# Reading an antibody interface with a Pseudomonas DUF551 protein

The starting design is an antibody Fv that sits across strands and loops of its target, a DUF551 domain-containing protein from Pseudomonas. All structures here are modelled, so every effect on binding is a prediction rather than a measurement.

Target: MSQWIKCSDRLPGDELDGMMVIVAVQHCRRGLIAEADIWRKGKRKGSFDFWSKATHWQPLPAPPDADELEQQAQHQGKAVKP

Starting design: VH: QVQLQESGPGLVKPSETLSLTCTVSGFIDSEDKFHWVRQAPGKGLEWLGVIDYDGDAEYNTPFTSRLTISVDTSKNQFSLKLSSVTAADTAVYYCARQESPADTHWGQGTLVTVSS VL: EIVLTQSPDFQSVTPKEKVTITCRASQSLSNRLHWYQQKPDQSPKLLIKHASTLESGIPSRFSGSGSGTDFTLTINSLEAEDAATYYCQQGLYRPYTFGQGTKLEIK

Predicted structure:
């Protein structure tokens, strides 16, 4: 299943203000690209900081589960590298 | 390679309008952003504003009444006009091309002196 | 407006020593902080983007760290050519702002 959300259907909410998201952009030389950008809430409407013509967006994926990595290190007796 | 060149008069009289042009060579993506930044002699860097290729501009708050940034896409030129100048506007003026959230390239700058 | 406060304003340093410059933001920036080097009569040169990513062509003795409100630029073994003024710049909220600068000189 695609994780992409059409900007025409739904933009990020205010809870994502100042947060990075992933945007899809039809770039005139690079073709269709995916890039990180910051979502900004506005008083009336939010916007992406750089990729103003993004057509789709998705939240950044969560980092790997820190508790899972810590539990693996404890059971295996080895430190998890950063 | 440097692909931006600022140009304009180096001397402007008080109360007149400072006018500068940034010429961009090479291909410009429609999402590129073009910034103007200045630096008074011996002072730090001050962001003036930004314009995109569609002509949408945003200005730093102290300059909103005096500053106009514009684009001429047929010439790949971005311009700055700052009205009612004083000696405090004496600075090196830089244009900068932002090609991504992280990637920004600067021109070499041009000194503008406001002489009374 | 987001205020960036650098420390120190000025530092005289011996070659080969480690230099640390800090930048403190009045609001959280996530990782949207960049470091520039400026030598006399030159335009600013990007060193570090997004807090810690080294720009192509910049020597590996430069590094950046931090997130949120506290950021650090480190020069691990100062060279004579590193004498310059260093600026942090936030790229999270417009108007974009710069720190006041840190001037490094060689003893």
């Amino acid at each position: 299943m695609s994780q992409w959300i059409k900007c025409s259907d739904r933009l990020p909410g205010d809870e994502l203000d100042g947060m990075m998201v992933i945007v899809a952009v039809q770039h005139c030389r690079r073709g269709l690209i995916a890039e990180a950008d910051i979502w900004r809430k506005g008083k009336r409407k939010g916007s992406f900081d750089f990729w103003s013509k993004a057509t789709h967006w998705q939240p950044l994926p969560a980092p790997p589960d820190a508790d899972e990595l810590e539990q693996q290190a404890q059971h295996q007796g080895k430190a998890v590298k950063p | 390679q440097v692909q931006l060149q600022e140009s304009g008069p180096g001397l402007v009289k008080p109360s007149e309008t400072l006018s500068l042009t940034c010429t961009v060579s090479g291909f410009i993506d429609s999402e590129d952003k073009f910034h103007w930044v200045r630096q008074a002699p011996g002072k730090g860097l001050e962001w003036l504003g930004v314009i995109d290729y569609d002509g949408d501009a945003e200005y730093n708050t102290p300059f909103t009444s005096r500053l106009t940034i514009s684009v001429d896409t047929s010439k790949n030129q971005f311009s700055l006009k700052l009205s009612s100048v004083t000696a405090a506007d004496t600075a090196v003026y830089y244009c900068a091309r932002q090609e991504s959230p992280a990637d920004t390239h600067w021109g070499q700058g041009t000194l503008v002196t406001v002489s009374s | 407006e987001i205020v960036l406060t650098q420390s120190p304003d000025f530092q005289s340093v011996t070659p080969k020593e480690k230099v640390t410059i800090t930048c403190r933001a009045s609001q959280s920036l996530s990782n949207r902080l960049h470091w520039y080097q400026q030598k006399p009569d030159q335009s600013p040169k990007l060193l570090i983007k997004h807090a810690s990513t080294l720009e192509s062509g910049i020597p590996s003795r430069f590094s950046g760290s931090g997130s949120g409100t506290d950021f650090t630029l480190t020069i691990n073994s100062l060279e004579a050519e590193d004498a310059a003024t260093y600026y942090c710049q936030q790229g999270l909220y417009r108007p974009y702002t710069f720190g006041q600068g840190t001037k490094l000189e060689i003893k």

Binder residues carry H: (heavy chain) or L: (light chain), and target residues have no prefix. Numbering is sequential along each chain rather than by an antibody scheme.

The heavy chain gathers around Phe50 and Trp51, reaches the loop from His27 to Arg29, and pairs H:Asp54 with Lys53. The light chain meets Met20, Ile38, Arg40 and Asp49. Each mutant is made from, and compared with, the best design so far, called the parent.

## L:S30Y

Q: L:Ser30, in CDR-L1, has no lasting contact with the target. What does tyrosine do here?

A: The mutation is predicted to be advantageous and is carried forward. L:Tyr30 lies against Met20 and Ile38 and hydrogen-bonds to the Met20 backbone, while L:Arg32 leaves Ile38 and bonds to the Ala36 backbone. Covering this hydrophobic patch probably outweighs a lost backbone hydrogen bond from L:Leu92 to Arg40.

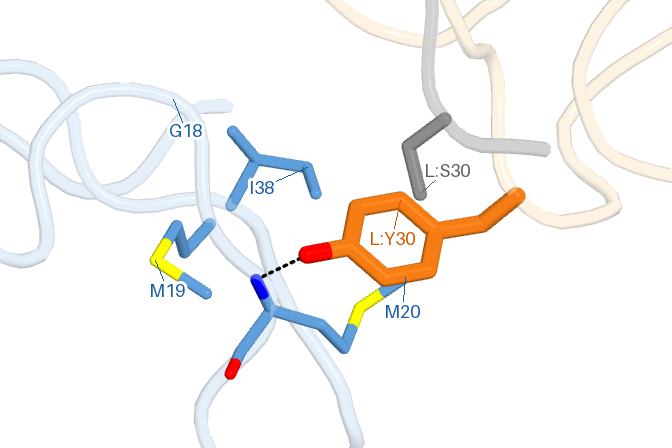
L:S30Y is shown with the old side chain in gray, the new one in orange, and target residues Gly18, Met19, Met20 and Ile38 in blue. Dashes in these pictures mark polar contacts in a single prediction; the text follows the consensus of the predictions, so the two can differ.

## L:Y93R

Q: L:Tyr93, in CDR-L3, rests against Arg40. How does arginine compare?

A: Arginine is predicted to be advantageous, and this mutant becomes the parent. L:Arg93 gives up Arg40 for a salt bridge with Asp17, and L:Arg32 loses touch with Met20. Pairing with an acidic loop residue seems worth more than the old packing.

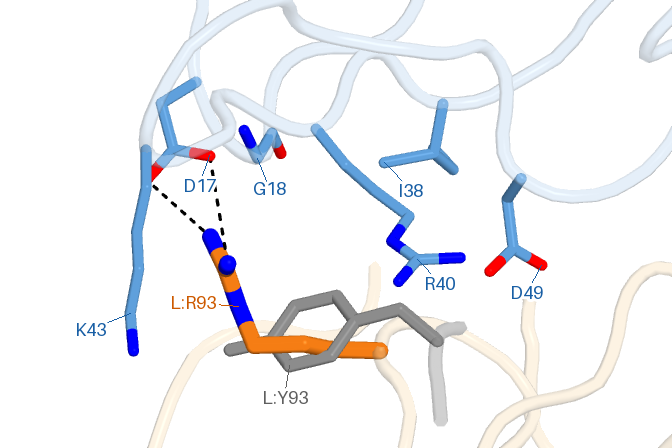
L:Y93R is shown with Asp17, Arg40 and nearby target residues.

## H:D29F

Q: H:Asp29, in CDR-H1, hydrogen-bonds to His27 and touches both it and Cys28. What if it becomes phenylalanine?

A: This is predicted to be tolerated, with no clear change, so the parent stays. The ring settles against Cys28 and Arg29, but H:Phe27 loses those same partners. One aromatic residue may simply be standing in for another.

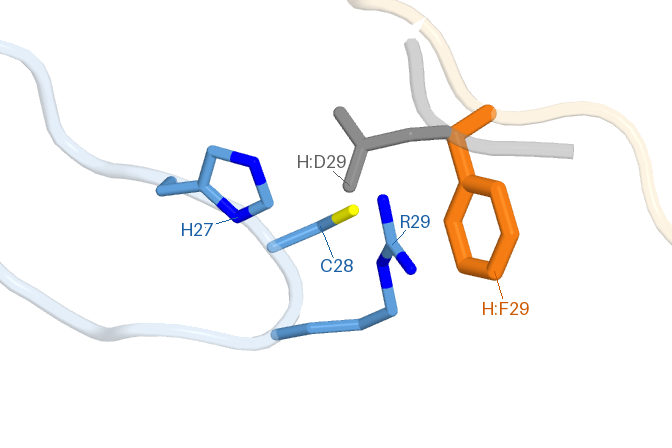
H:D29F appears beside His27, Cys28 and Arg29.

## H:P101I

Q: H:Pro101, in CDR-H3, sits against Phe50 and Trp51. How does isoleucine fare?

A: It is predicted to be damaging, and proline is retained. H:Ile101 keeps the aromatic contacts and adds Glu35 and Asp37, but the light chain loses its Met20 backbone bond and Asp17 salt bridge. Proline's compact, rigid ring may support a fit that suits both chains.

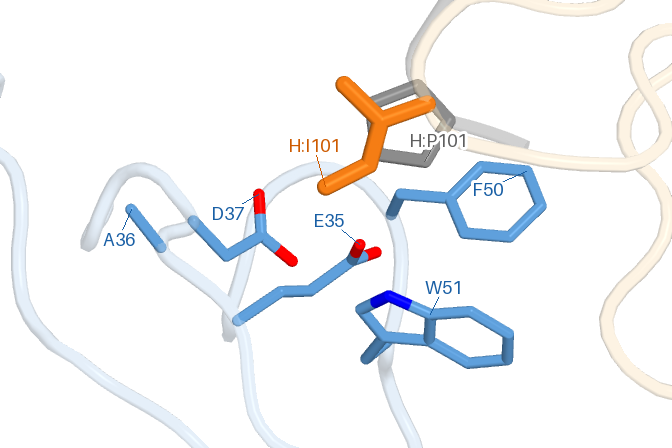
H:P101I is drawn with Glu35, Asp37, Phe50 and Trp51.

## L:Y96L

Q: L:Tyr96, in CDR-L3, hydrogen-bonds to Asp49. What follows from putting leucine there?

A: The swap is predicted to be damaging and is dropped. Leucine makes no steady contact with the target. It has no hydrogen-bonding group on its side chain, so the likely cost is depriving the Asp49 carboxylate of a polar partner.

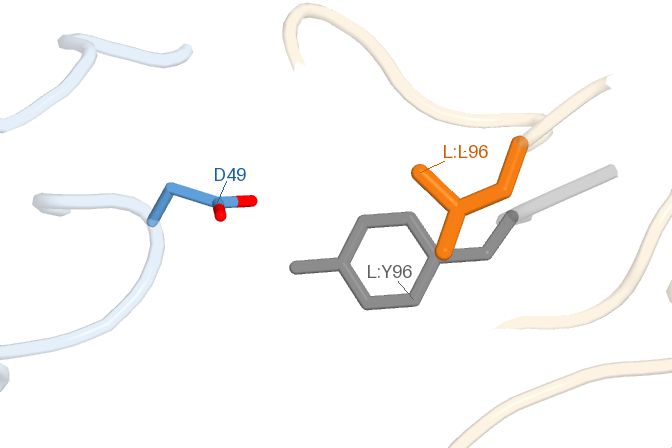
L:Y96L is shown with Asp49.

## L:Y30R

Q: In the parent, L:Tyr30 covers Met19, Met20 and Ile38 and bonds to the Met20 backbone. What happens with arginine?

A: Arginine is predicted to be strongly damaging, so tyrosine stays. L:Arg30 touches Met19 and bonds to the Gly18 backbone but abandons Met20 and Ile38, while L:Arg32 loses its Ala36 bond. A flexible, charged side chain is probably a poor cover for this nonpolar patch.

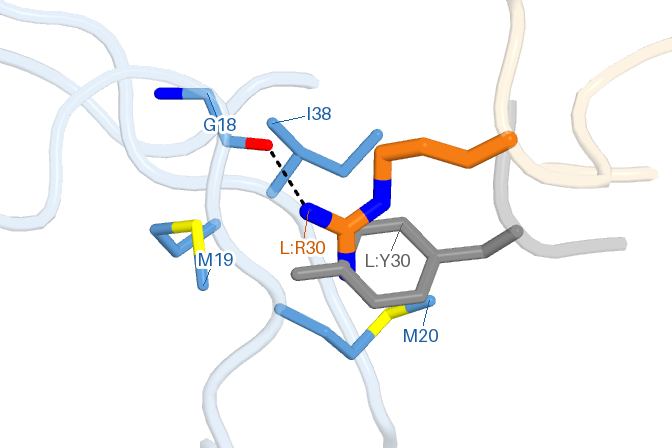
L:Y30R appears with Gly18, Met19, Met20 and Ile38.

## L:Y96R

Q: L:Tyr96 still has its hydrogen bond to Asp49. What follows from putting arginine there?

A: This mutant is predicted to be advantageous and takes over as the parent. The hydrogen bond becomes a salt bridge, and H:Glu31 gains contact with Phe50. Leucine, tyrosine and arginine together suggest that Asp49 prefers a polar partner to a nonpolar one, and a positive partner most.

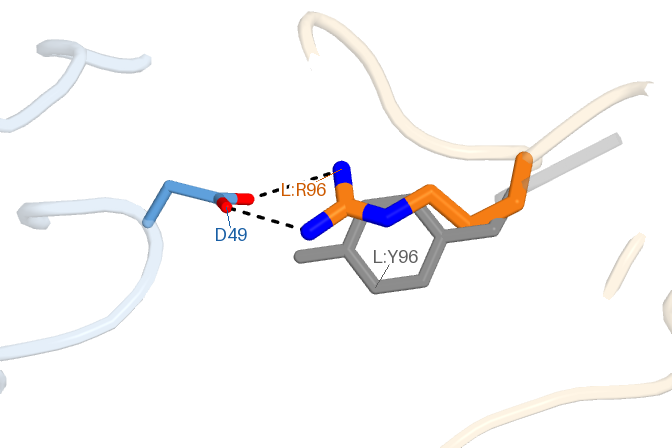
L:Y96R is shown with Asp49.

## L:R32K

Q: L:Arg32, in CDR-L1, hydrogen-bonds to the Ala36 backbone. How does lysine compare?

A: Although the charge is unchanged, lysine is predicted to be severely damaging and is not kept. It lies against Met20 and Ile38 without the Ala36 bond, and L:Tyr30 loses Ile38. Arginine's longer reach and guanidinium group may secure the backbone while leaving the tyrosine room.

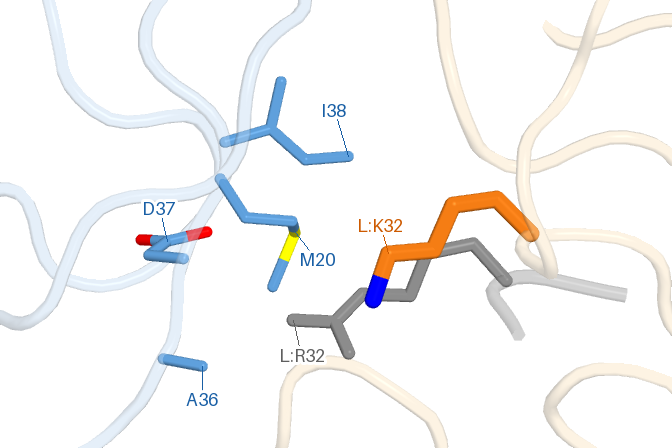
L:R32K is drawn with Met20, Ala36, Asp37 and Ile38.

## H:E99R

Q: H:Glu99, in CDR-H3, only grazes Phe50. What does a switch to arginine do?

A: The charge reversal is predicted to be damaging, and the parent stands. H:Arg99 ends up near Arg29, while H:Phe27 loses Arg29 and H:Asp29 loses His27. Repulsion between the positive charges plausibly unsettles the contacts along this target loop.

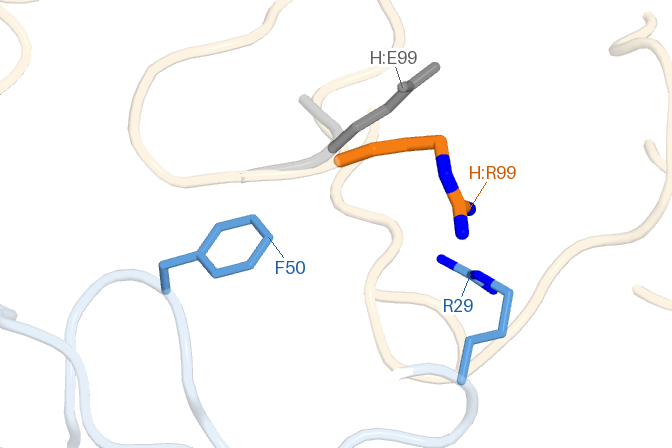
H:E99R appears with Arg29 and Phe50.

## L:Y30Q

Q: L:Tyr30 spans Met19, Met20 and Ile38 and bonds to the Met20 backbone. What happens with glutamine?

A: Glutamine is predicted to be damaging and is set aside. It touches Met20 and bonds to the Gly18 backbone, but no longer reaches Met19 or Ile38. A polar tip apparently cannot make up for the ring's broad surface.

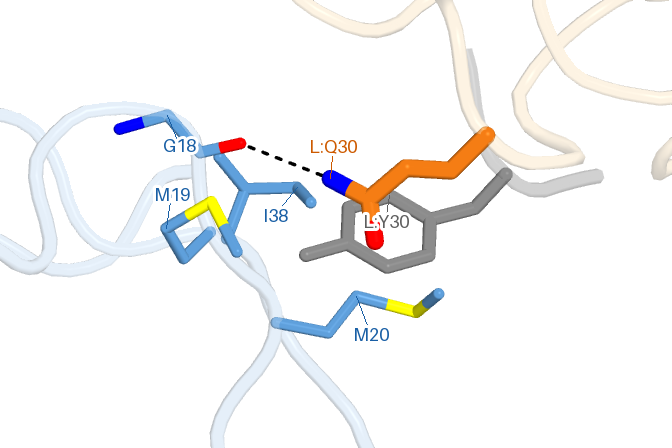
L:Y30Q is shown with Gly18, Met19, Met20 and Ile38.

## H:Q98M

Q: H:Gln98, in CDR-H3, leans on Phe50. How does methionine fare?

A: Methionine is predicted to be tolerated but brings no gain, so glutamine remains. It leans on Phe50 too, while H:Glu31 loses its contact with that ring. Side chains of similar length seem to serve about equally here, whether polar or not.

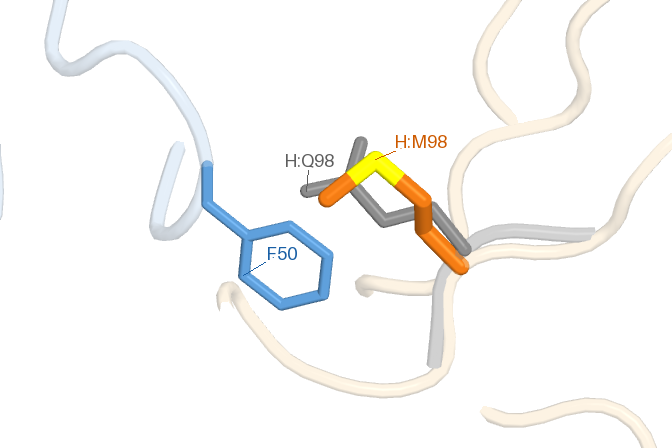
H:Q98M is drawn with Phe50.

## H:E31N

Q: H:Glu31, in CDR-H1, touches Phe50, Trp51 and Lys53, and hydrogen-bonds to Ser52 and to the Ser52 and Lys53 backbones. What if it becomes asparagine?

A: The mutation is predicted to be neutral, leaving the parent in place. H:Asn31 keeps only Phe50 and Trp51, while H:Lys33 gains a hydrogen bond to Ser52. That bond may compensate, or the original bonds may offer little over bonds to water.

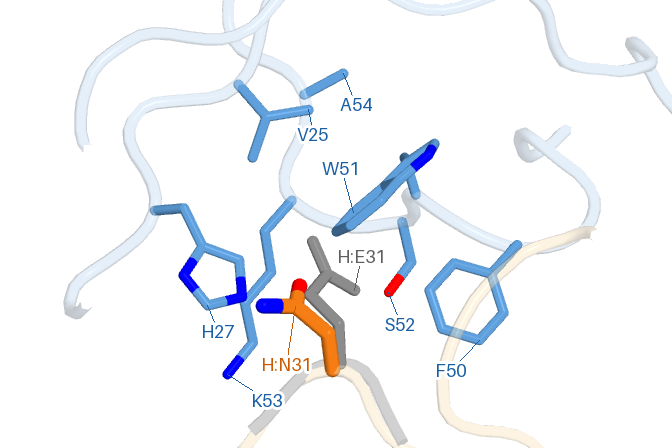
H:E31N appears with Phe50, Trp51, Ser52, Lys53 and their neighbours.

## H:F27N

Q: H:Phe27, in CDR-H1, lies along Arg29. What does asparagine do here?

A: It is predicted to be tolerated, with no benefit to carry forward. H:Asn27 has no stable target contact, and H:Asp29 trades His27 for a salt bridge with Arg29. The neighbour's new pairing may offset the missing ring.

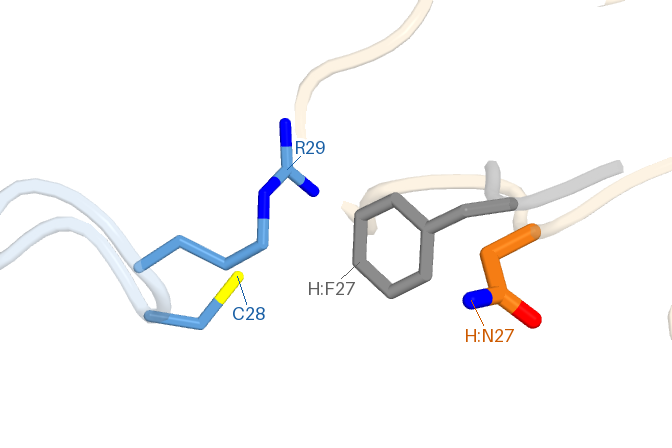
H:F27N is shown with Cys28 and Arg29.

## L:Y30G

Q: L:Tyr30 contacts Met19, Met20 and Ile38, with a hydrogen bond to the Met20 backbone. What happens with glycine?

A: This mutation is predicted to be strongly damaging, and tyrosine is kept. The position loses all steady contact with the target, and new heavy-chain bonds to Arg29 and Ser52 do not rescue it. Uncovering the hydrophobic patch is the likely cost, perhaps along with a more flexible loop.

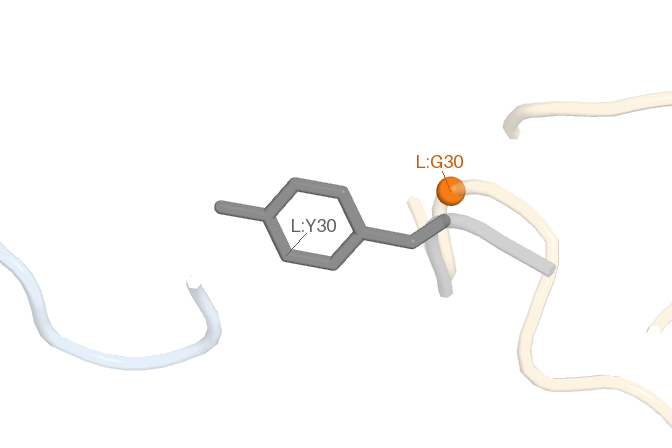
L:Y30G is shown with the old binder laid onto the new pose and no target residue close enough to draw.

## H:S30Q

Q: H:Ser30, in CDR-H1, just brushes Lys53. How does glutamine compare?

A: The longer side chain is predicted to be tolerated, with little change, and is not adopted. H:Gln30 rests against Lys53, and H:Lys33 bonds to Ser52. Extra contact with a flexible lysine probably adds little.

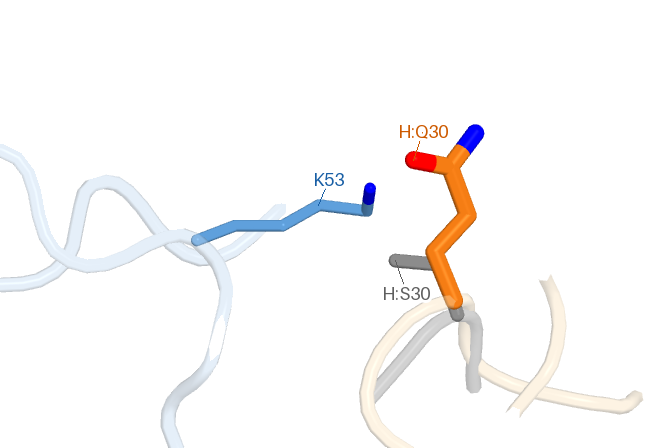
H:S30Q is drawn with Lys53.

## H:F27E

Q: H:Phe27 still lies along Arg29. What does glutamate do here?

A: Glutamate is predicted to be neutral, so the parent is unchanged. Despite its opposite charge, it forms no lasting contact with Arg29, which pairs with H:Asp29 instead. As with asparagine, the ring seems dispensable, perhaps because its neighbour takes over.

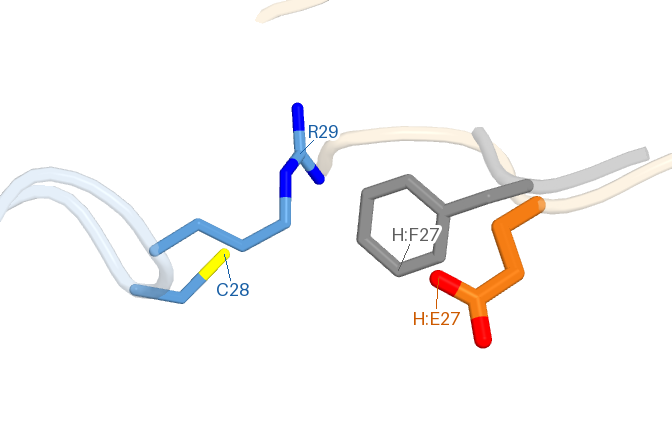
H:F27E appears with Cys28 and Arg29.

## H:E99Y

Q: H:Glu99 makes only glancing contact with Phe50. What does a switch to tyrosine do?

A: Tyrosine is predicted to be tolerated without improving on the parent, which stays. It too only skims Phe50. The negative charge thus looks unnecessary, suggesting that arginine's penalty comes from adding positive charge near Arg29.

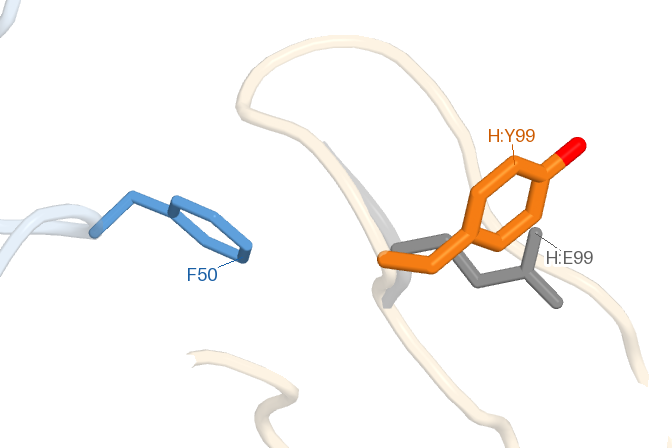
H:E99Y is shown with Phe50.

## H:E31D

Q: H:Glu31 meets Phe50, Trp51 and Lys53, with hydrogen bonds at Ser52 and Lys53. What if it becomes aspartate?

A: The shorter acid is predicted to be neutral and is not carried forward. It keeps Phe50 and Trp51 but loses the hydrogen bonds, while the H:Ser30 backbone bonds to Lys53 and H:Lys33 to Ser52. As with asparagine, neighbours appear able to supply the polar contacts.

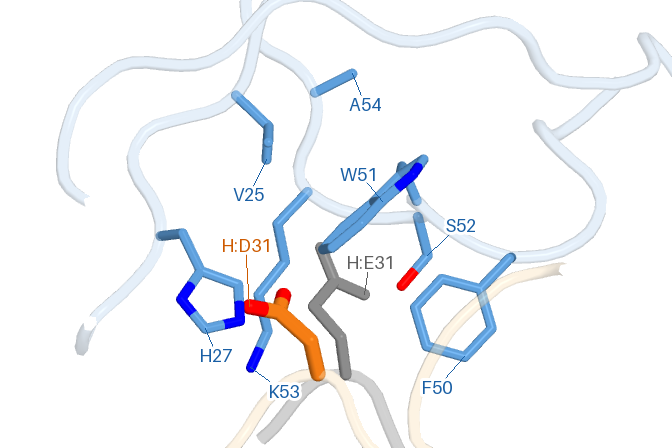
H:E31D is drawn with Phe50, Trp51, Ser52, Lys53 and their neighbours.

## The final design: L:S30Y/L:Y93R/L:Y96R

The best design carries three light-chain mutations that together are predicted to be strongly advantageous over the start, and its interface is modelled with confidence.

Final design: VH: QVQLQESGPGLVKPSETLSLTCTVSGFIDSEDKFHWVRQAPGKGLEWLGVIDYDGDAEYNTPFTSRLTISVDTSKNQFSLKLSSVTAADTAVYYCARQESPADTHWGQGTLVTVSS VL: EIVLTQSPDFQSVTPKEKVTITCRASQSLYNRLHWYQQKPDQSPKLLIKHASTLESGIPSRFSGSGSGTDFTLTINSLEAEDAATYYCQQGLRRPRTFGQGTKLEIK

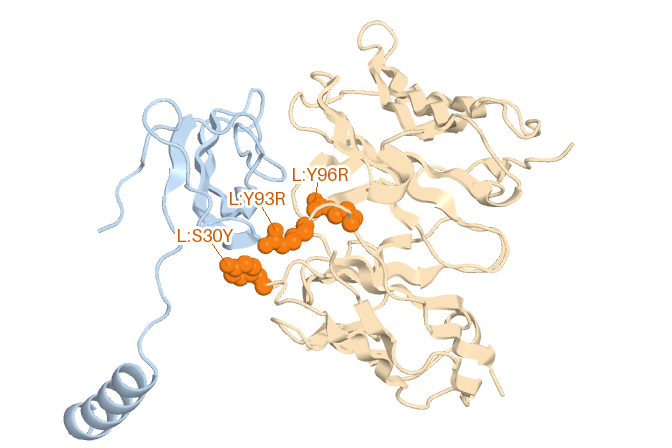
The whole final complex is shown with the target in pale blue, the binder in pale orange, and side chains that differ from the start as orange spheres.

## What this target wants from a binder

The predictions favor a broad ring over Met19, Met20 and Ile38, with a hydrogen bond to the backbone. L:Tyr30 provides both, whereas serine, glutamine, arginine and glycine all fall short. Beside it, they favor L:Arg32 bonded to the Ala36 backbone, a role lysine does not fill. The target's acidic loop residues suit positive partners: L:Arg93 for Asp17 and L:Arg96 for Asp49.

On the heavy chain, the predictions favor keeping H:Pro101 against Phe50 and Trp51. H:Phe27, H:Asp29, H:Ser30, H:Glu31 and H:Gln98 each accept the replacements tried without clear gain, so a well-connected residue is not necessarily an essential one.

The changes predicted to be worth avoiding are uncovering the hydrophobic patch, shortening L:Arg32 to lysine, facing Asp49 with a nonpolar side chain, replacing H:Pro101 with branched isoleucine, and putting positive charge near Arg29 in place of H:Glu99.